Nanobody variants against a DUF2536 domain-containing protein

Target, a DUF2536 domain-containing protein from Bacillales: MKEFTVCYTFDHEIITEKMIKELDVNKEDVEQEVVEMMERNKYFIVKNDQGNYIINSYLVRFVRIINERILVK

Starting nanobody, numbered sequentially along the chain: EVQLVESGGGLVQPGGSLRLSCAASGRTDSFLSVGWFRQAPGKGRELVASIRWSGDRTYYPDSVEGRFTISRDNAKRMVYLQMNSLRAEDTAVYYCAARTSFSSDSFYKYWGQGTQVTVSS

Modelled complex:
């Protein structure tokens, strides 16, 4: 498995989430998934250690994959 | 209903070759990728090759890179795994699997029943 850290940047706040994927998934696949999700949904939910966030897609300034790591075992 | 059926497994000597086949039936128009996994006794399943359904992007882990080749024939709904330079550590049950999404809720969803590959002197 791989873990990606996805960073959603707003005017005054950054919200991150972790996504678990198979080893054949690369950064560009995750970026495309996020683009398609945001195009189809005005609102979406991000769940992380700090809580559940309802995000307005129109307020996201940019999205970046800031970490990618292979999960051992 | 989607079904995947593997064939082509068998017994082979070290250094030998085998070609595995995966026949897909049912609705395959939602497939994003098809992969081959293997599982040795007492070990977890390991992805050893995958191919995008819509494009010619392939993946191989280092353990099989240069020895295994995945290919597909969409008209026949077939996916193949050519395995060359086989080693004893390649001994496992090999599974064909398909995925319909890259999201965390949609790992490889459809699985065949597996075909045994044994590499032994």
């Amino acid at each position: 498995m791989k873990e990606f850290t996805v960073c959603y940047t707003f005017d005054h706040e950054i919200i991150t989430e972790k996504m678990i994927k198979e080893l054949d998934v690369n950064k560009e696949d995750v970026e495309q998934e996020v683009v398609e999700m945001m195009e189809r949904n005005k609102y979406f939910i991000v769940k992380n250690d700090q809580g559940n966030y309802i995000i307005n897609s129109y307020l996201v300034r940019f999205v970046r994959i800031i970490n990618e790591r292979i999960l051992v075992k | 209903e989607v079904q995947l059926v593997e064939s082509g497994g068998g017994l082979v000597q070290p250094g030998g070759s085998l070609r595995l086949s995966c026949a897909a039936s049912g609705r395959t128009d939602s497939f994003l990728s098809v992969g081959w996994f293997r599982q040795a006794p007492g070990k977890g399943r390991e992805l050893v090759a995958s191919i995008r359904w819509s494009g010619d992007r392939t993946y191989y882990p280092d353990s099989v890179e240069g020895r295994f080749t995945i290919s597909r024939d969409n008209a026949k709904r077939m996916v193949y795994l050519q395995m060359n330079s086989l080693r004893a550590e390649d001994t496992a049950v090999y599974y064909c699997a398909a995925r319909t999404s890259f999201s965390s809720d949609s790992f490889y969803k459809y699985w065949g029943q597996g075909t045994q590959v044994t590499v032994s002197s």

All structures were computed rather than measured, so every effect on binding is a prediction.

1. With R57->P + Y59->E + F102->L + Y108->F, the binder was predicted to bind less avidly than the starting design, which remained the current lead. Binder Y59 and Y108 had rested against the target's acidic E22–D24 loop, Y108 also hydrogen-bonding to D24. The variant could not be placed reliably, but a new carboxylate and a missing hydroxyl may have suited that loop poorly.

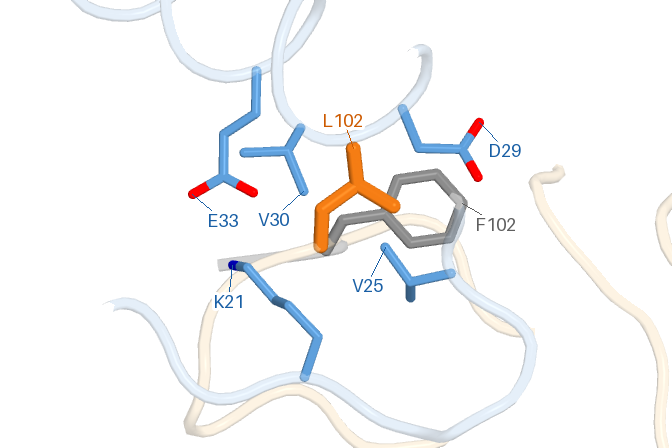
F102->L near target K21, V25 and D29, with the old side chain gray, the new one orange and target residues blue. Only one of the repeated predictions is pictured each time, with dashes for its possible hydrogen bonds; the discussion ignores those that don't recur across predictions.

2. The change S50->G + R52->G + S104->T + Y108->H loosened the binder's modelled hold. Binder S50 and Y108 had hydrogen-bonded to target D24, and R52 had formed a salt bridge with target D29. No dependable pose emerged; the glycines offered those carboxylates no side-chain partner, a plausible cost.

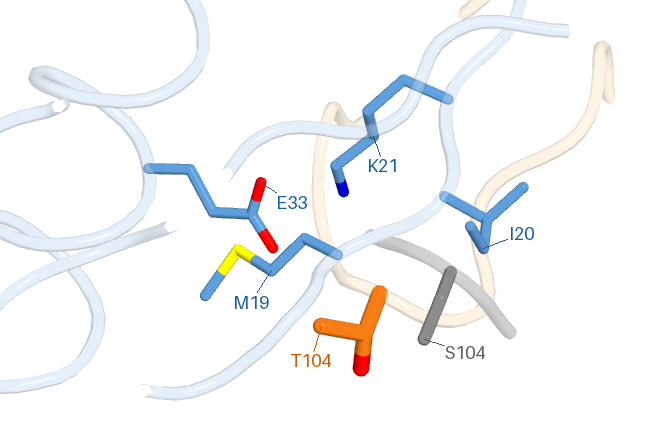
S104->T near target I20, K21 and E33.

3. R52->E + Y59->N + F107->W + Y108->F was computed to be probably looser than the current lead. Binder F107 had lain against target M1 and I20–E22. The fit of the larger tryptophan was unresolved, as was the whole complex, but reversing the charge of binder R52 presumably turned attraction to target D29 into repulsion.

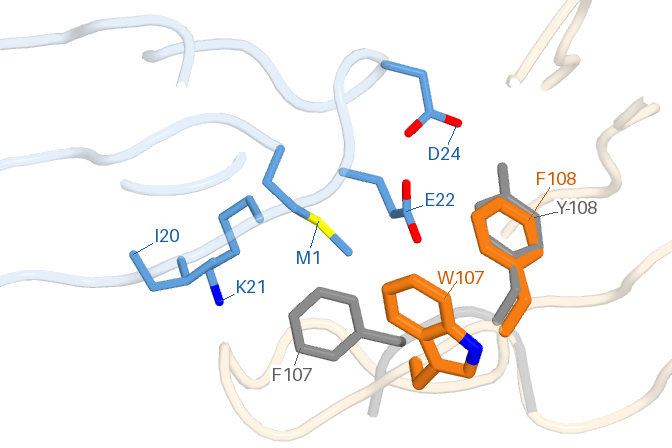
F107->W + Y108->F overlaid on the earlier pose, near target M1, I20, K21, E22 and D24.

4. The R57->D + F102->V + Y108->A variant was expected to bind less avidly than the current lead. Binder R57 had engaged target N26 and D29, while F102 had covered target V25. The new arrangement was uncertain. Aspartate may have been unwelcome near D29, and alanine could not replace tyrosine's broad contact with target E22 and D24.

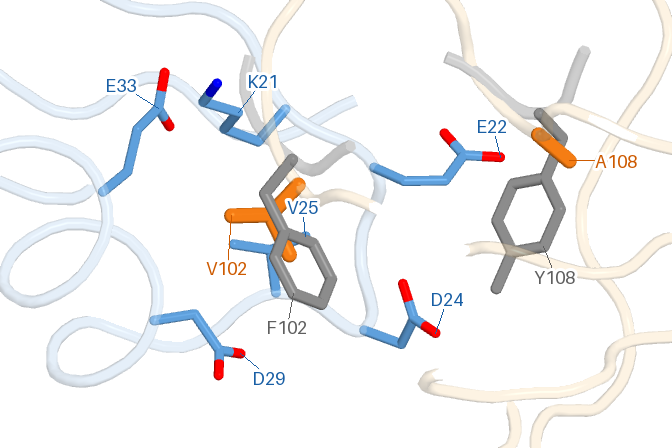
F102->V + Y108->A near target K21, E22, D24 and V25.

5. Introduced into the current lead, R57->L + F102->R + S104->D + F107->Y produced a predicted loss in binding. Binder F102 had offered a nonpolar ring to target V25, and S104 had only brushed target I20 and K21. Both positions became charged, but with no trustworthy model of the complex, the contacts did not explain the loss.

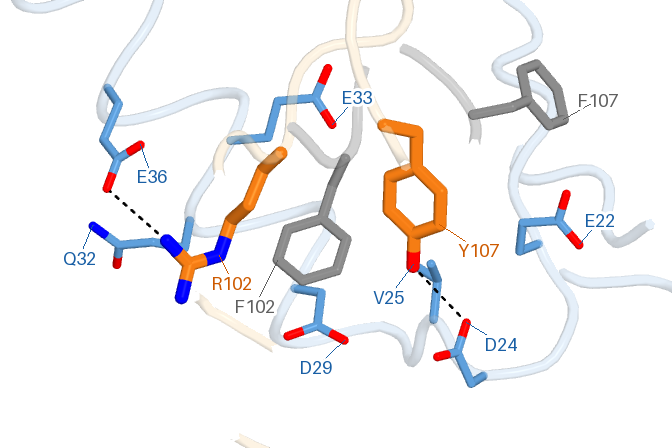
F107->Y + F102->R near target E22, V25, D29 and E33.

6. With S50->I + R99->G + S103->N, the modelled complex seemed more loosely bound. Target D24 had received a hydrogen bond from binder S50 and a salt bridge from R99 in CDR3. Neither replacement could supply these side-chain bonds, which may explain why the variant found no settled position.

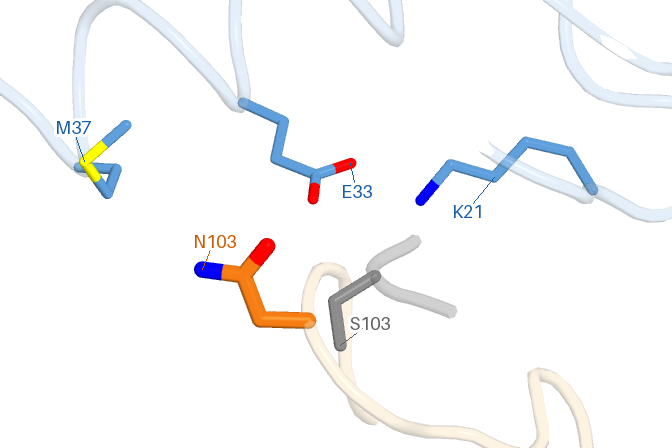
S103->N overlaid on the earlier pose, near target K21, E33 and M37.

7. With S33->H + R57->H + F102->D + S104->I, the binder was expected to bind less avidly. Binder S33 had just reached target D24, and F102 had lain on target V25. The pose was undetermined, although exchanging that ring for a carboxylate on an already acidic surface was one possible cause.

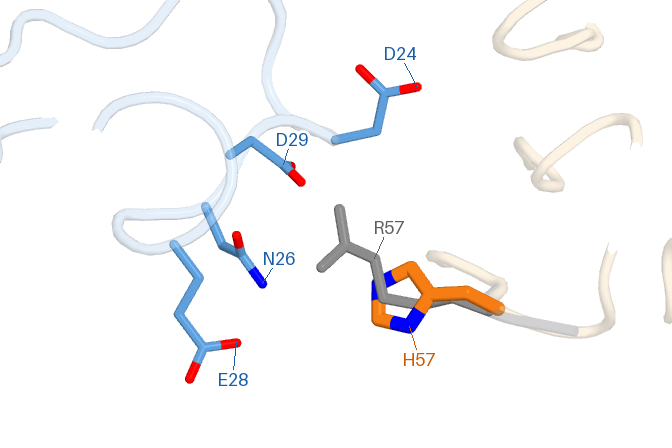
R57->H overlaid on the earlier pose, near target D24, N26 and D29.

8. The change R99->I + S104->L + Y108->H made the predicted hold looser. Binder R99 and Y108 had both bonded to target D24. Isoleucine carries no charge and histidine has a shorter reach than tyrosine, so D24 may have lost both partners, though no reliable structure confirmed this.

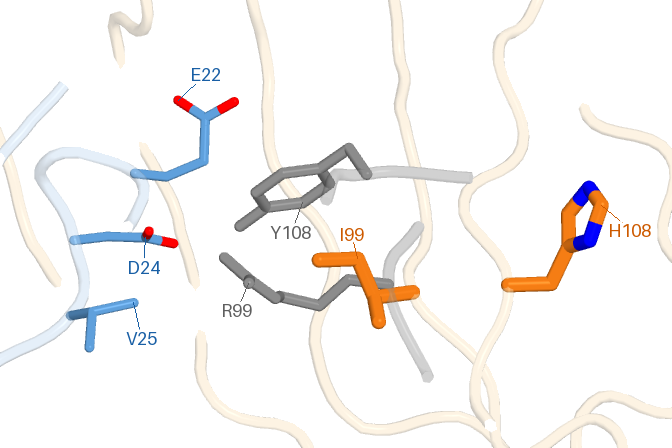
Y108->H + R99->I overlaid on the earlier pose, near target E22, D24 and V25.

9. S50->N + R57->K + R99->N + Y108->T came out as probably looser than the current lead in the modelling. Binder S50, R99 and Y108 had converged on target D24. Their replacements were all polar, yet no clear binding mode appeared, suggesting that D24 needed charge and suitable geometry as well as polarity.

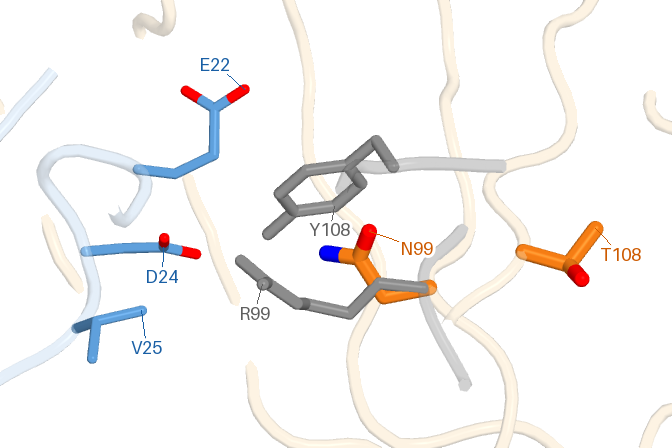
R99->N + Y108->T overlaid on the earlier pose, near target E22, D24 and V25.

10. The S50->Y + S103->R + S104->D + Y108->L variant was predicted to bind less avidly, leaving the starting design in place. Binder S103 and S104 had only grazed the target, whereas S50 and Y108 had hydrogen-bonded to its D24. The pose was unresolved; tyrosine may have crowded the space serine occupied, and leucine could donate no side-chain hydrogen bond.

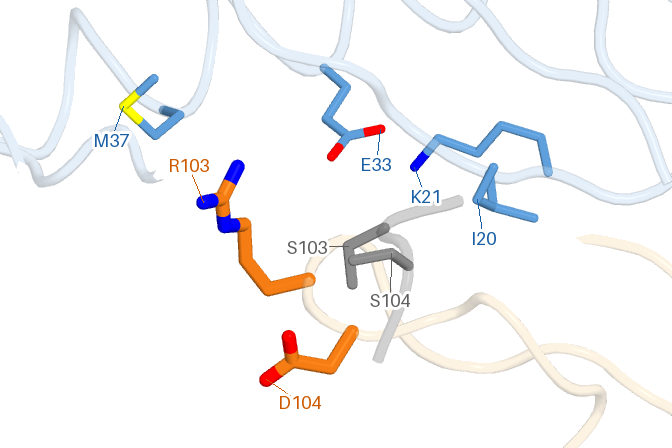
S103->R + S104->D overlaid on the earlier pose, near target I20, K21 and E33.

11. Introduced into the current lead, Y59->F + F102->L + D105->S produced a predicted gain in binding, and all three were carried forward. Binder F59 still rested on target L23 and D24, so the hydroxyl appeared dispensable. Binder L102 kept the backbone hydrogen bond to target K21 but leaned on D29 instead of V25. Position 105 made no lasting contact before or after, though shedding a negative charge may have eased the approach to an acidic surface. No mutation could be credited alone.

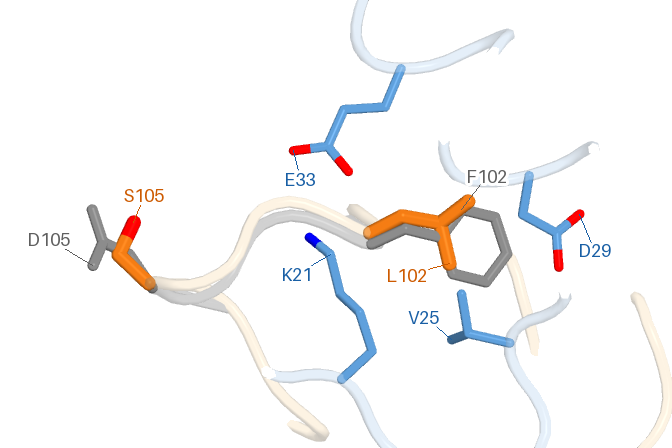
F102->L + D105->S near target K21, V25, D29 and E33.

12. With R52->Q + R57->K + L102->D, the modelled complex seemed much more loosely bound than the new lead. Binder R52 and R57 had formed salt bridges with target D29, against which L102 had rested. The variant could not be positioned with confidence; removing a positive charge and adding a negative one beside D29 was a likely liability.

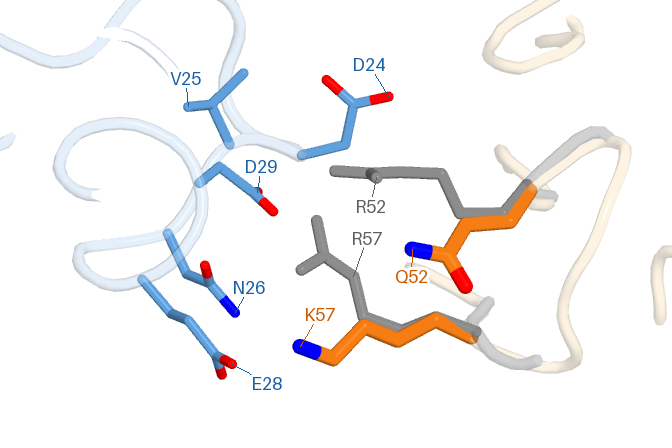
R57->K + R52->Q overlaid on the earlier pose, near target D24, N26 and D29.

13. With R57->W + F59->Q + R99->S + S103->D, the binder was predicted to bind far less avidly. Binder F59 had lain against target L23 and D24, and R99 had paired with D24. No convincing pose remained, perhaps because that loop lost both an aromatic cover and a counter-charge.

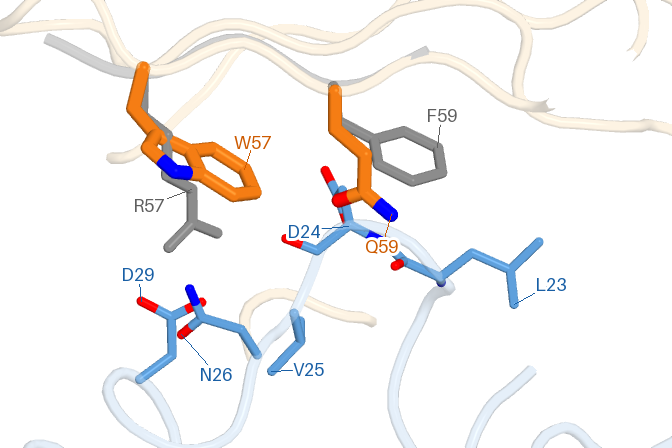
R57->W + F59->Q overlaid on the earlier pose, near target L23, D24, N26 and D29.

14. The change L32->V + R57->T + T100->S + S104->N made the predicted hold much tighter, and this variant became the current lead. The pose shifted. Binder N104 lay against target E33 and hydrogen-bonded to it, where serine had made only glancing contact; the longer amide plausibly reached the carboxylate better. Binder V32 just touched target D29, while S100, like T100, made no steady contact. Binder T57 gave up arginine's bonds to target D24, N26 and D29, but R99 gained a salt bridge with D29 and contact with V25. Binder S101 gained a backbone hydrogen bond to target R40, while L102 left target D29 and F107 left target E22. The gain may have come from this reseating of CDR3 against the target's helix, but no single mutation was isolated.

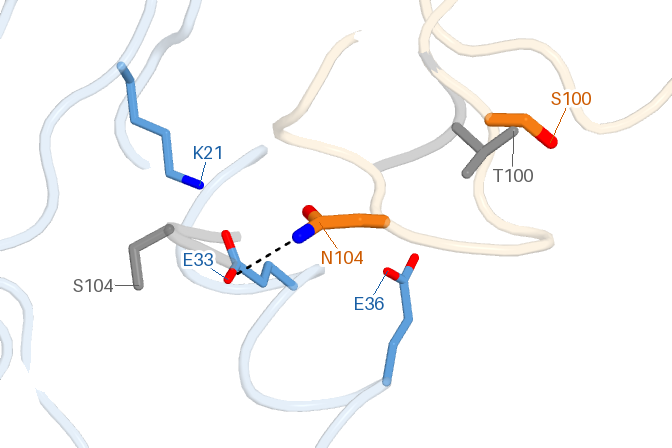
S104->N + T100->S near target K21, E33 and E36, with the old binder overlaid on the new pose.

15. V32->T + F59->K + L102->I + N104->F was computed to be probably far looser than the current lead. Binder V32 and L102 had touched the target only lightly. The larger losses were presumably the ring of F59 on target L23 and D24 and the hydrogen bond from N104 to target E33, although the variant's own contacts were uncertain.

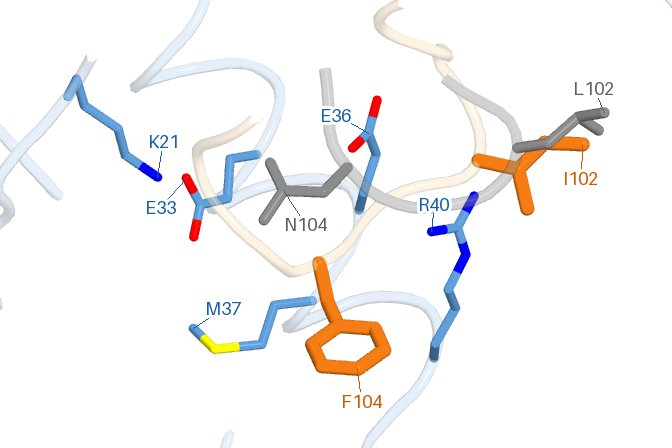
N104->F + L102->I overlaid on the earlier pose, near target E33, E36 and R40.

16. The S50->P + S103->N + N104->L + Y108->N variant was expected to bind far less avidly than the current lead. Binder S103 had made a backbone hydrogen bond to target R40, N104 had bonded to target E33, and S50 and Y108 to target D24. Proline and leucine lack side-chain donors, so both loop and helix contacts may have suffered; no stable placement was found.

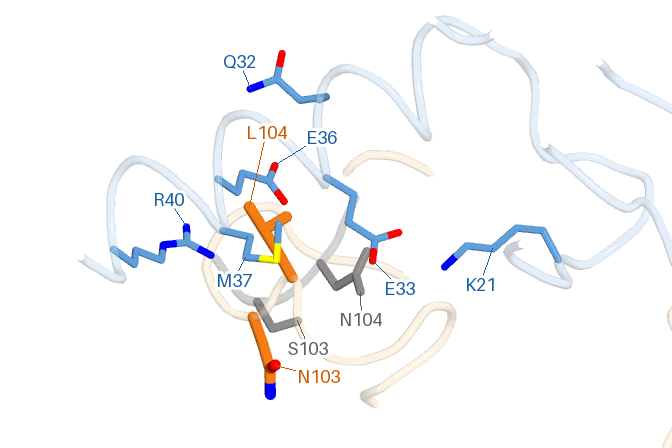
N104->L + S103->N overlaid on the earlier pose, near target E33, E36 and R40.

17. Introduced into the current lead, S50->N + R52->F + F59->V + L102->V produced a large predicted loss in binding. In CDR2, binder S50 had bonded to target D24, R52 had paired with D29, and F59 had covered L23 and D24. The pose was indeterminate, but phenylalanine could not form the salt bridge, and valine was probably too small to replace the ring.

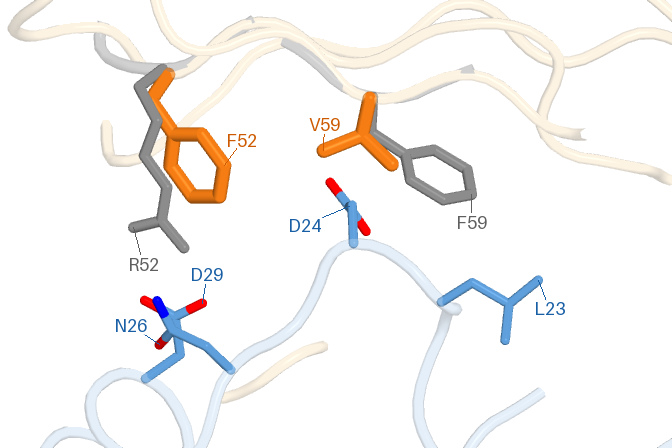
F59->V + R52->F overlaid on the earlier pose, near target L23, D24 and D29.

18. With V32->I + S33->G + S106->R, the modelled complex seemed much more loosely bound. Binder V32 and S33 had been marginal contacts, whereas S106 had nestled among target K21, D29 and V30, hydrogen-bonding to K21 and E33. No reliable pose was obtained. Arginine was probably too large for that niche, despite the acids nearby.

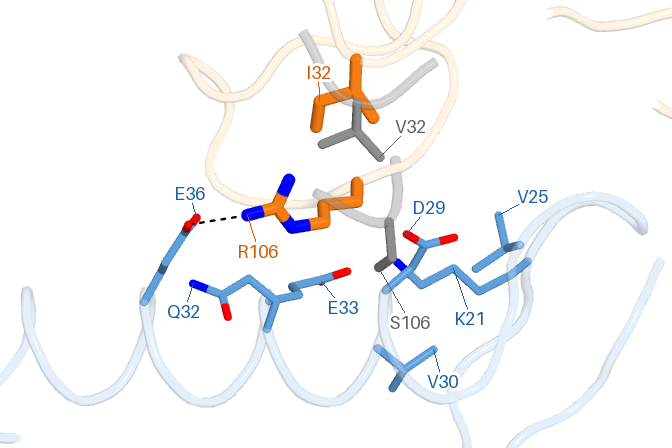
S106->R + V32->I near target K21, D29, V30 and E33.

19. With F59->I + R99->D + S101->N + S105->G, the binder was predicted to bind far less avidly. Binder R99 had bridged target D24 and D29, and S105 had touched target Q32 and bonded to E36 through both backbone and side chain. The complex was unresolved, but aspartate between those acids was probably repelled, and glycine lacked serine's hydroxyl.

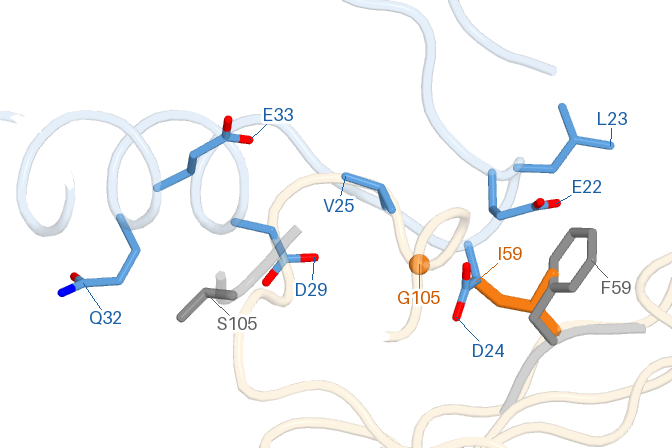
S105->G + F59->I overlaid on the earlier pose, near target L23, D24, Q32 and E33.

The best design overall was variant 14, which carried L32->V + R57->T + Y59->F + T100->S + F102->L + S104->N + D105->S. It had a confidently modelled interface and was predicted to bind far more tightly than the starting nanobody.

Its sequence: EVQLVESGGGLVQPGGSLRLSCAASGRTDSFVSVGWFRQAPGKGRELVASIRWSGDTTFYPDSVEGRFTISRDNAKRMVYLQMNSLRAEDTAVYYCAARSSLSNSSFYKYWGQGTQVTVSS

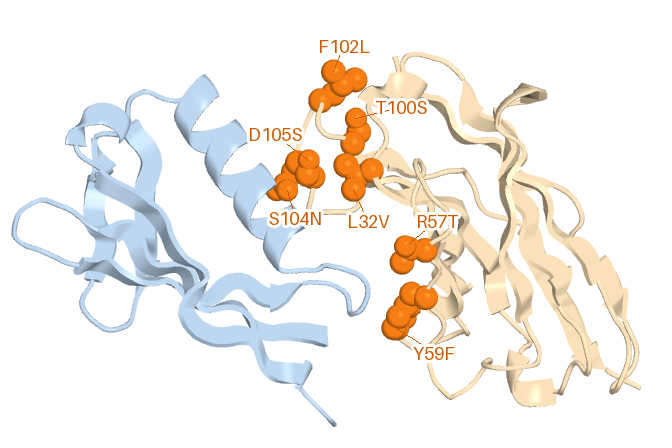
The final complex, with the target pale blue, the binder pale orange and side chains that differ from the start as orange spheres.

The predictions favored a binder that gripped both the target's acidic loop and the adjoining helix. At the loop, they favored a small hydroxyl at binder position 50 and a tyrosine at 108 to hydrogen-bond to target D24, with an aromatic ring at 59 and framework F37 and L47 providing cover over target E22–D24. They favored arginines at binder positions 52 and 99, the first paired with target D29 and the second with both D24 and D29. The arginine at 57 was dispensable in the shifted pose.

Along the helix, the predictions favored compact, neutral, polar residues in CDR3: binder N104 and S106 for target E33, S105 for E36, and S101 and S103 for backbone hydrogen bonds to R40. They disfavored variants that put acids near target D24 or D29, removed the partners of D24, lost the ring at binder position 59, or placed a hydrophobic residue at 104 or a bulky one at 106. Because every variant combined several mutations, these position-by-position preferences remained inferences.